A leucine in a loop near the target's N-terminus sat at the heart of this binding site, offering both a greasy side chain to pack against and a backbone to hydrogen-bond with. The target was glucosamine--fructose-6-phosphate aminotransferase from Pseudomonadota, possibly a single domain of it, and the binder was a 125-residue nanobody.

Target sequence: MSEKFPMILLPASVGAWGADAFSSTLKAELERLRSDVLPIAHAVGAGNRLDDSDLGIIVNEVRSDESRIYARVGVFFAEIIDCVTCGGGSGMRDEAYCELSVTIDRATGEAGFVPL

Starting nanobody: QVQLQESGGGLVQAGGSLRLSCAASGRTDDVDGMGWFRKAPGKEREFVAAIYSDDDEPYYADSVKGRFAFSRDNAKNTVYLQMNSLKPEDTAVYYCVAFRYYRDGDYRYYTFLYWGQGTQVTVSS

The predicted pose of the binder on its target:
């Protein structure tokens, strides 16, 4: 039996809720998963390529209610800008940044991401 | 496709122990991890424990930490949940899951959950 699910499971982060290490755990889990789970393509210009090889996360804000954890995270990554008129055809690497609103279900560990 | 078969549920008194097993078959090389969820009557499903396929460290819901131990036998494609110090609130159907992250375009990100049929755990007072 299979079930497609419109949210991202974050087992490490939900397991760390209530501990001092929650923010560092969320940072580490998202850095492990990178652009496979982080919807950051919108911060890359049309025609440019996303480079997440050195992706970094900062946790800017955390709050919760009885059912959900809410976090505002910053995502540092890079884009590769291809320049047709540049010599050799090499792209330029430029810093990229965006923020995401993360909502995590405290019971299931299922998370939604909304670009800010 | 991934197929999951749980076993080991039953009736036990509070303070007792049970060990659940889950054998995985099919396309198991595509999953990003395995874990356990549970569902009690009248409640939403609840994360219990999981492990990523590329990691040796399990993660647990706060309600079960120190009482449940997750383990994995990669040679048998089997995961286990050792449940100790059981409480009546642990009563639920326990589901083995396998999960795989999936991206549909630039803005839609999903987790596919493959579910077993479930095994009943009942903890009496």

All structures and binding changes here came from a computational model, and none was measured. Residues are numbered sequentially along each chain, not by an antibody scheme.

At the start, the nanobody's CDR3 and the framework just after it ran alongside the target from Met1 to that leucine, Leu9, while CDR2 met the helical residues around target Pro11 and Arg32. Each step made one change to the working design, meaning the best nanobody so far.

After Thr111Val in CDR3, the nanobody was predicted to bind far more loosely. Threonine had rested against target Leu9 and hydrogen-bonded to the backbone of Phe5, Met7 and Leu9. Valine is similar in size but has a methyl in place of the hydroxyl, so lost hydrogen bonding was a plausible cause, although the variant could not be placed reliably on the target. Thr111 stayed.

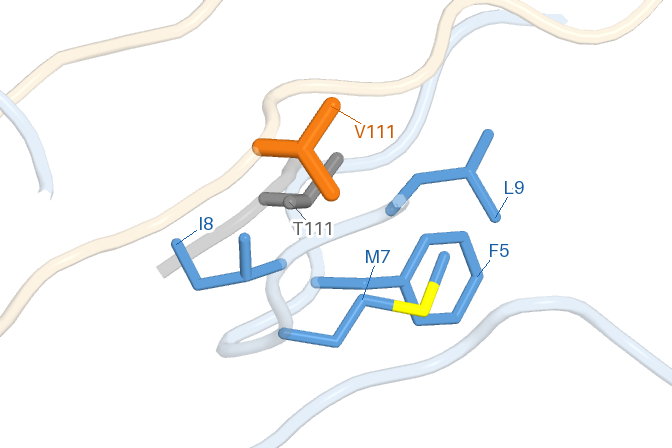
Thr111Val, with the old side chain in gray, the new one in orange, and target Phe5, Met7, Ile8 and Leu9 in blue. Dashes in these pictures mark polar contacts in a single prediction; the text goes by what most predictions agree on, which may be fewer bonds.

Relative to the working design, Asp55Glu in CDR2 seemed to leave predicted complex formation unaffected. Both acids lay against target Arg32 and formed a salt bridge with it. The extra methylene apparently added nothing to a charge pair already within reach, and aspartate was retained.

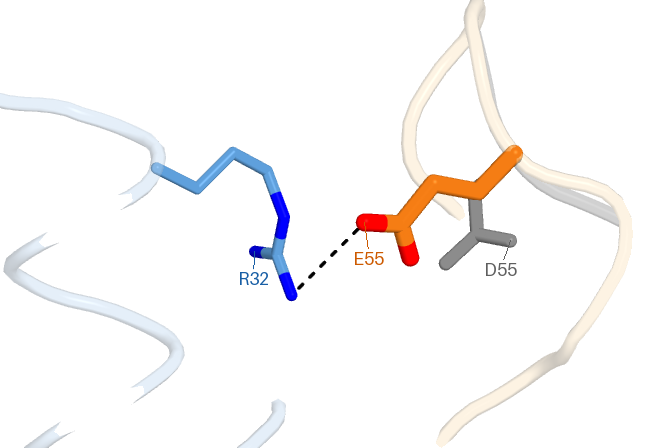
Asp55Glu beside target Arg32.

Tyr52Gln in CDR2 was computed to be a severe impairment. Tyrosine had touched target Pro11, Arg32 and Leu33 while hydrogen-bonding to Glu29; with glutamine, no dependable bound arrangement emerged. Glutamine can make hydrogen bonds but lacks a broad ring, which suggested that this helical patch needed covering. The change was dropped.

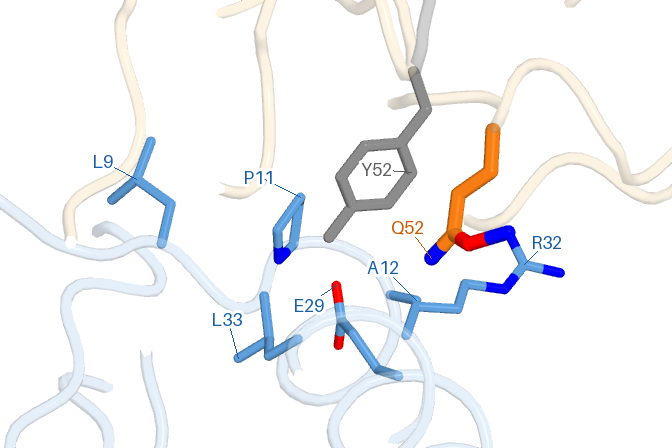
Tyr52Gln among target Pro11, Glu29, Arg32 and Leu33.

Variant Phe112Tyr behaved in the model as a binder equivalent to the working design. Either ring at this CDR3 position leaned on target Lys4, and the added hydroxyl found no partner. Phenylalanine remained.

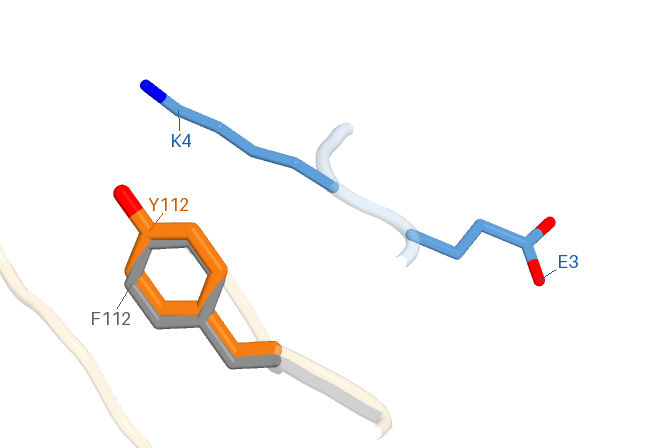
Phe112Tyr with target Glu3 and Lys4.

The prediction for Tyr110Phe, in CDR3, placed it below the working design. Tyrosine had contacted target Pro6, and phenylalanine spread over Lys4 and Phe5 as well, so the local contacts did not explain the decline. Elsewhere, binder Arg45 lost its salt bridge to target Glu3, which may have outweighed the wider packing. Tyrosine was kept.

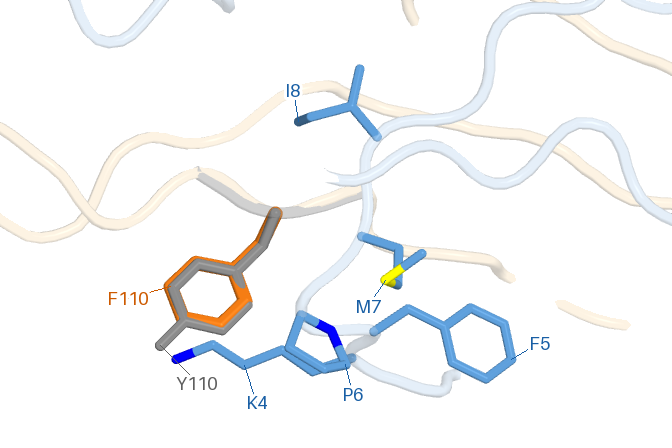
Tyr110Phe along the target stretch from Lys4 to Ile8.

All told, the Tyr109Pro variant was expected to bind the target more strongly. This CDR3 tyrosine had touched target Ile8 and the loop from Asp36 to Pro39, hydrogen-bonding to the Leu38 backbone. Proline kept only the nonpolar contacts with Ile8 and Val37. Binder Arg103 also settled against target Asp36, while binder Asp55 stopped packing against target Arg32. A smaller footprint does not itself explain a gain, but proline restricts the backbone and may have steadied CDR3 in a suitable shape. Tyr109Pro entered the working design.

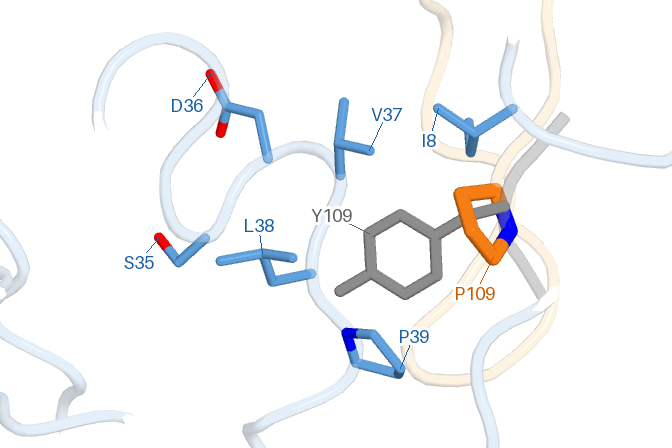
Tyr109Pro with target Ile8 and the loop from Ser35 to Pro39.

After Asp55Glu, now tried alongside Pro109, predicted binding was much as before. Either acid formed the salt bridge to target Arg32, again suggesting that side-chain length mattered little here. Asp55 stayed.

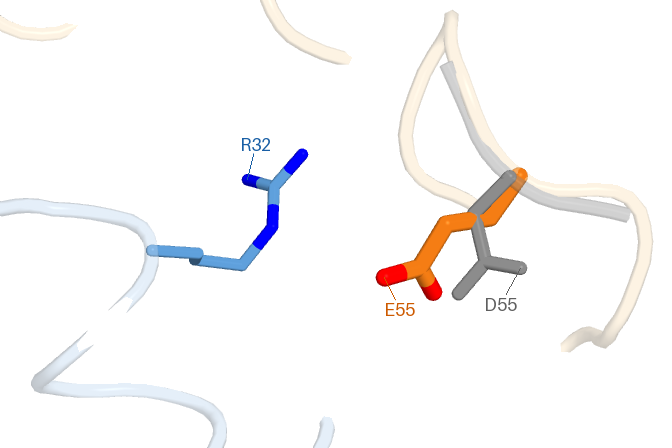
Asp55Glu and target Arg32 in close-up.

Compared with the working design, Tyr59Arg in CDR2 appeared to disfavor complex formation in the model. Arginine preserved tyrosine's contacts with target Pro11 and Ala12, although binder Thr111 lost its packing against target Phe5. A positive charge may have been costly on this nonpolar patch, since charged groups pay to shed water and this one gained no acidic partner. The change was discarded.

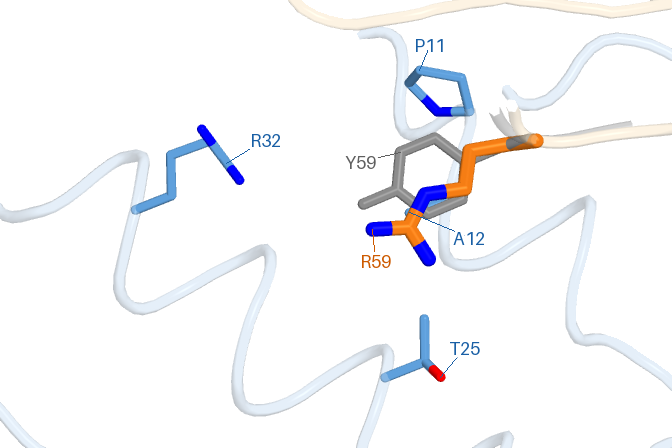
Tyr59Arg with target Pro11, Ala12, Thr25 and Arg32.

Leu113Tyr in CDR3 was, by computation, a probable improvement. Leucine had paired its backbone with target Glu3 and touched Phe5. Tyrosine kept both interactions, extended the packing to target Glu3, Leu9 and Glu110, and hydrogen-bonded to Glu110. Elsewhere, binder Lys65 gained packing with target Gly15, and binder Thr111 lost it with target Phe5. A ring with a polar tip seemed well suited to a hydrophobic surface edged by an acid. Tyr113 was carried forward with Pro109.

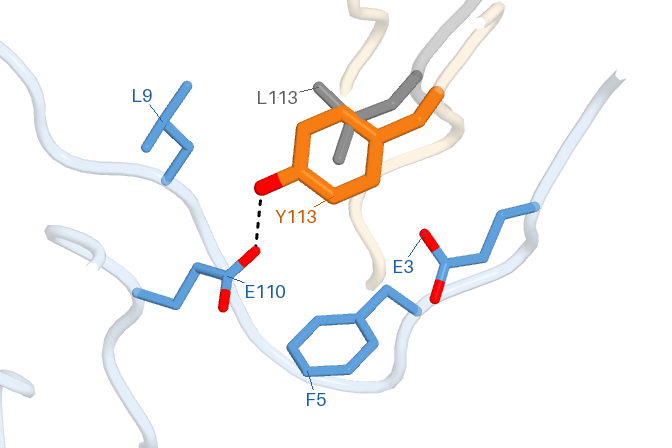
Leu113Tyr among target Glu3, Phe5, Leu9 and Glu110.

Variant Phe112Asp was modelled as binding on a par with the working design. The ring's contact with target Lys4 gave way to an aspartate that only grazed Glu3 and Lys4. Together with the earlier tyrosine result, this implied that the side chain contributed little. The change was not adopted.

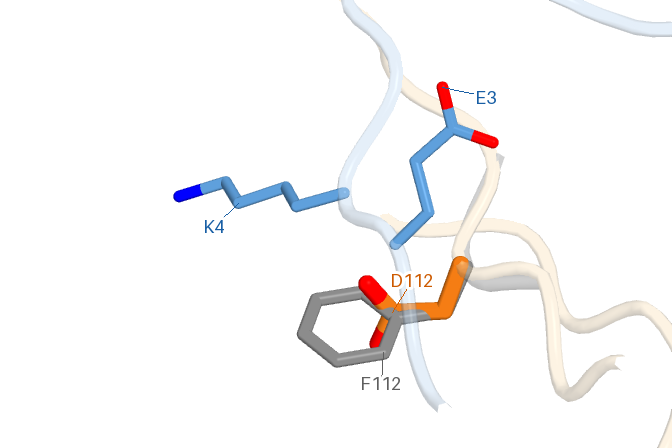
Phe112Asp next to target Glu3 and Lys4.

The calculation put Asp106Glu level with the working design. Neither acid at this CDR3 position made lasting contact with the target, so there was presumably little to gain or lose. Aspartate remained.

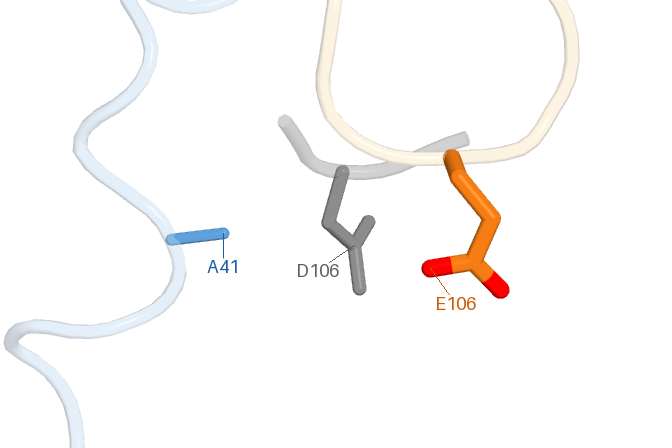
Asp106Glu shown with target Ala41.

On balance, the Tyr113Lys variant was predicted to bind more weakly. Lysine kept the backbone bond to target Glu3 and made a salt bridge with Glu110, but gave up the ring's packing. Binder Arg45 lost its bridges to target Glu3 and Glu110, so the new charge pair may simply have displaced existing ones. Binder Tyr101 also lost packing against target Leu9, and new contacts from binder Glu46 and Thr111 evidently did not compensate. Tyr113 stayed.

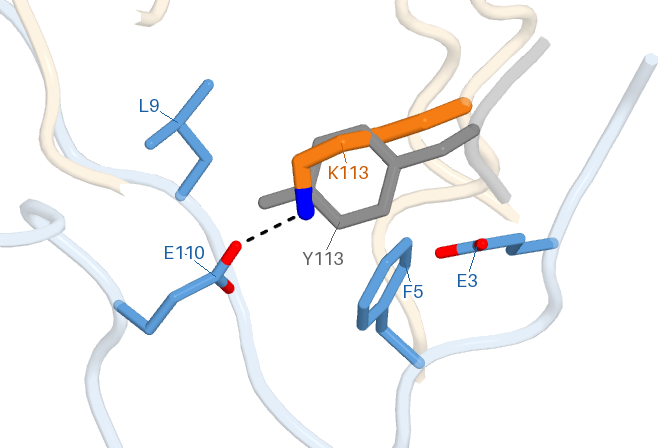
Tyr113Lys with target Glu3, Phe5, Leu9 and Glu110.

After Tyr113Glu, the modelled nanobody bound more loosely. Glutamate lost tyrosine's packing and hydrogen bonds and put a negative charge near target Glu110, where repulsion was likely. Salt bridges from binder Arg45 to target Glu3 and from binder Asp104 to target Lys4 also vanished. With both charges faring worse, the neutral ring looked like the better match and was retained.

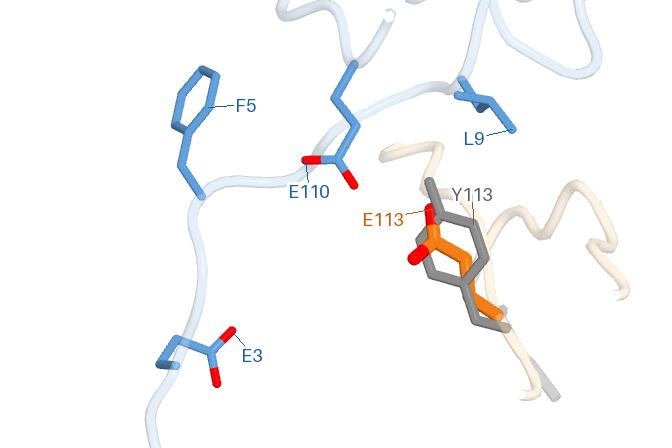
Tyr113Glu amid target Glu3, Phe5, Leu9 and Glu110.

Relative to the working design, Phe99Leu in CDR3 was predicted to disfavor complex formation sharply. Phenylalanine had pressed against target Leu9, whereas the leucine variant yielded no trustworthy complex to inspect. Being hydrophobic was apparently not enough: the larger, flat ring may have filled space beside Leu9 or supported the shape of CDR3. Phe99 was kept.

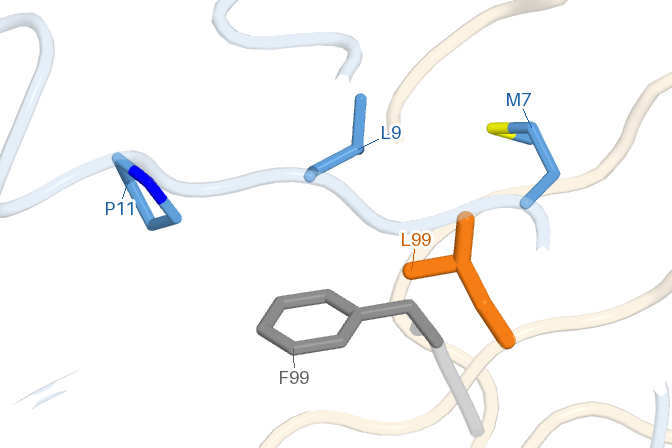
Phe99Leu near target Met7, Leu9 and Pro11.

Thr111Val, repeated with Pro109 and Tyr113 in place, was a probable impairment in the model. This time the complex could be examined. Valine preserved the backbone pairing with target Phe5 and Met7 and packed against Met7 and Ile8, but the hydroxyl's bonds to the Met7 and Leu9 backbone were gone. Binder Tyr113 also lost packing with target Glu3. This supported the inference that the hydroxyl mattered, and threonine stayed.

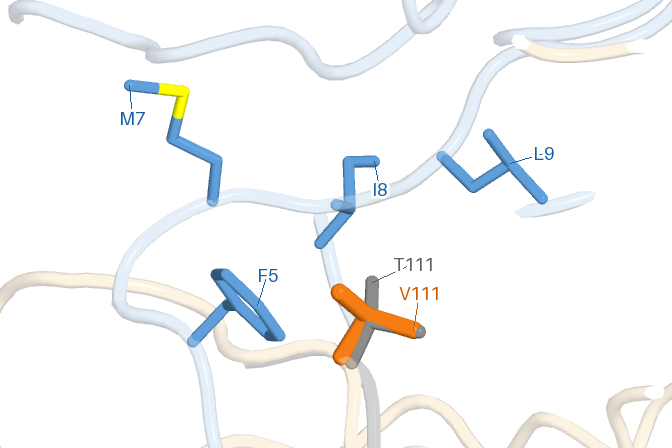
Thr111Val alongside target Phe5, Met7, Ile8 and Leu9.

Variant Arg103Trp, in CDR3, behaved much like the working design in predicted binding. Tryptophan kept arginine's hydrogen bond to the target Ser35 backbone, added another to the Asp36 backbone, and lay against Asp36, Leu38 and Pro39. Binder Tyr52 and Asp55 gained packing while Lys65 and Tyr101 lost some, so the effects may have cancelled. Arginine remained.

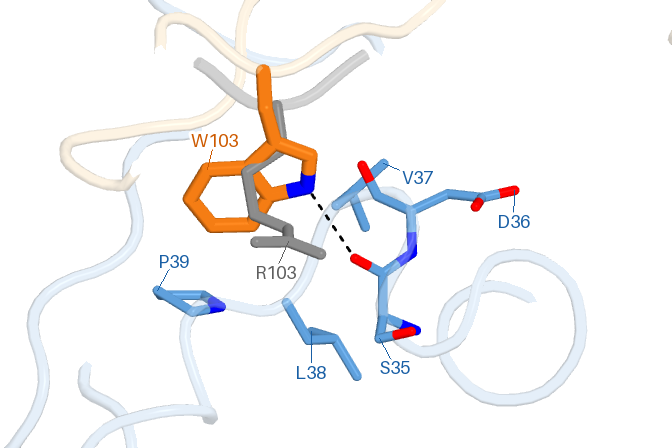
Arg103Trp by the target loop from Ser35 to Pro39.

The model placed Tyr59Met level with the working design. Methionine covered target Pro11 and Ala12 as tyrosine had, though binder Lys65 lost its packing against target Gly15. An aromatic ring thus seemed optional here, but the change brought no gain and was set aside.

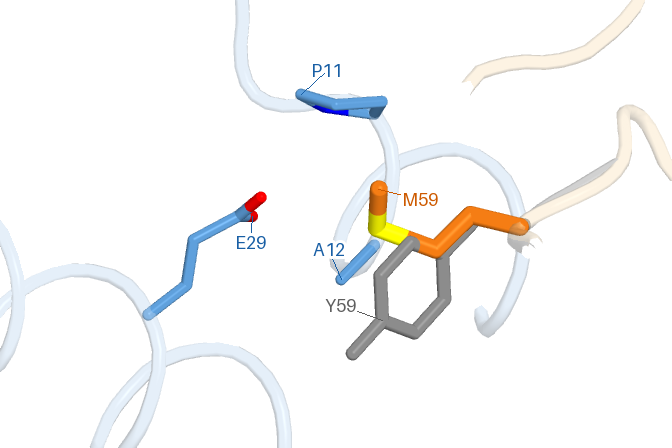
Tyr59Met with target Pro11, Ala12 and Glu29.

All told, the Tyr59Leu variant was expected to bind no differently. Leucine also maintained the contacts with target Pro11 and Ala12, while binder Glu44 gained packing with target Ala107 and binder Lys65 lost it with target Gly15. Tyrosine, methionine and leucine all served, which pointed to charge as arginine's likely problem. Tyr59 stayed.

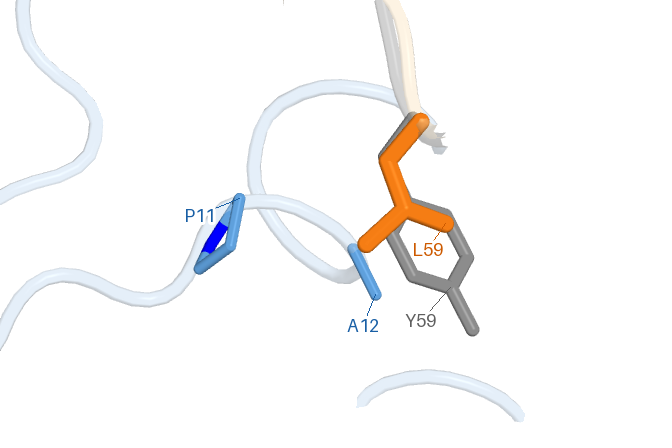
Tyr59Leu beside target Pro11 and Ala12.

The best design overall was Tyr109Pro+Leu113Tyr. It was predicted to bind far better than the starting nanobody, and its interface was modelled with confidence.

Final nanobody: QVQLQESGGGLVQAGGSLRLSCAASGRTDDVDGMGWFRKAPGKEREFVAAIYSDDDEPYYADSVKGRFAFSRDNAKNTVYLQMNSLKPEDTAVYYCVAFRYYRDGDYRPYTFYYWGQGTQVTVSS

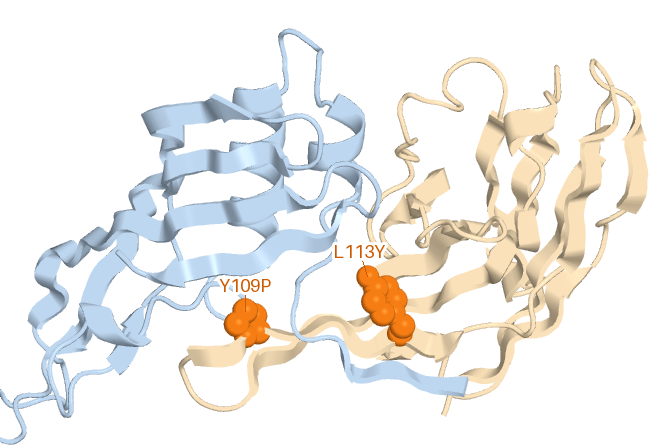
The whole final complex, with the target in pale blue, the binder in pale orange and the Tyr109Pro+Leu113Tyr side chains as orange spheres.

For this target, the predictions favored a binder that paired its backbone with the N-terminal stretch, through positions 111, 113 and 115, and gathered aromatic rings around target Leu9. Binder position 111 called for threonine's hydroxyl, 99 for phenylalanine, and 113 for a tyrosine able to pack while hydrogen-bonding to target Glu110. Proline was preferred to tyrosine at binder position 109, facing target Ile8 and Val37. Over target Pro11, the model favored tyrosine at binder position 52 and an uncharged, largely nonpolar side chain at 59. Binder Phe37, Phe47 and Tyr101 supplied further packing, and Arg45 and Asp54 supplied salt bridges, though none was changed directly. Binder positions 55, 103, 106 and 112 tolerated the replacements tried, without gain.

The predictions argued against replacing the binder's rings at 52 or 99, removing the hydroxyls at 110 or 111, and placing a charge at 59 or 113. They also suggested protecting the salt bridge from binder Arg45 to target Glu3, whose loss repeatedly accompanied weaker computed binding.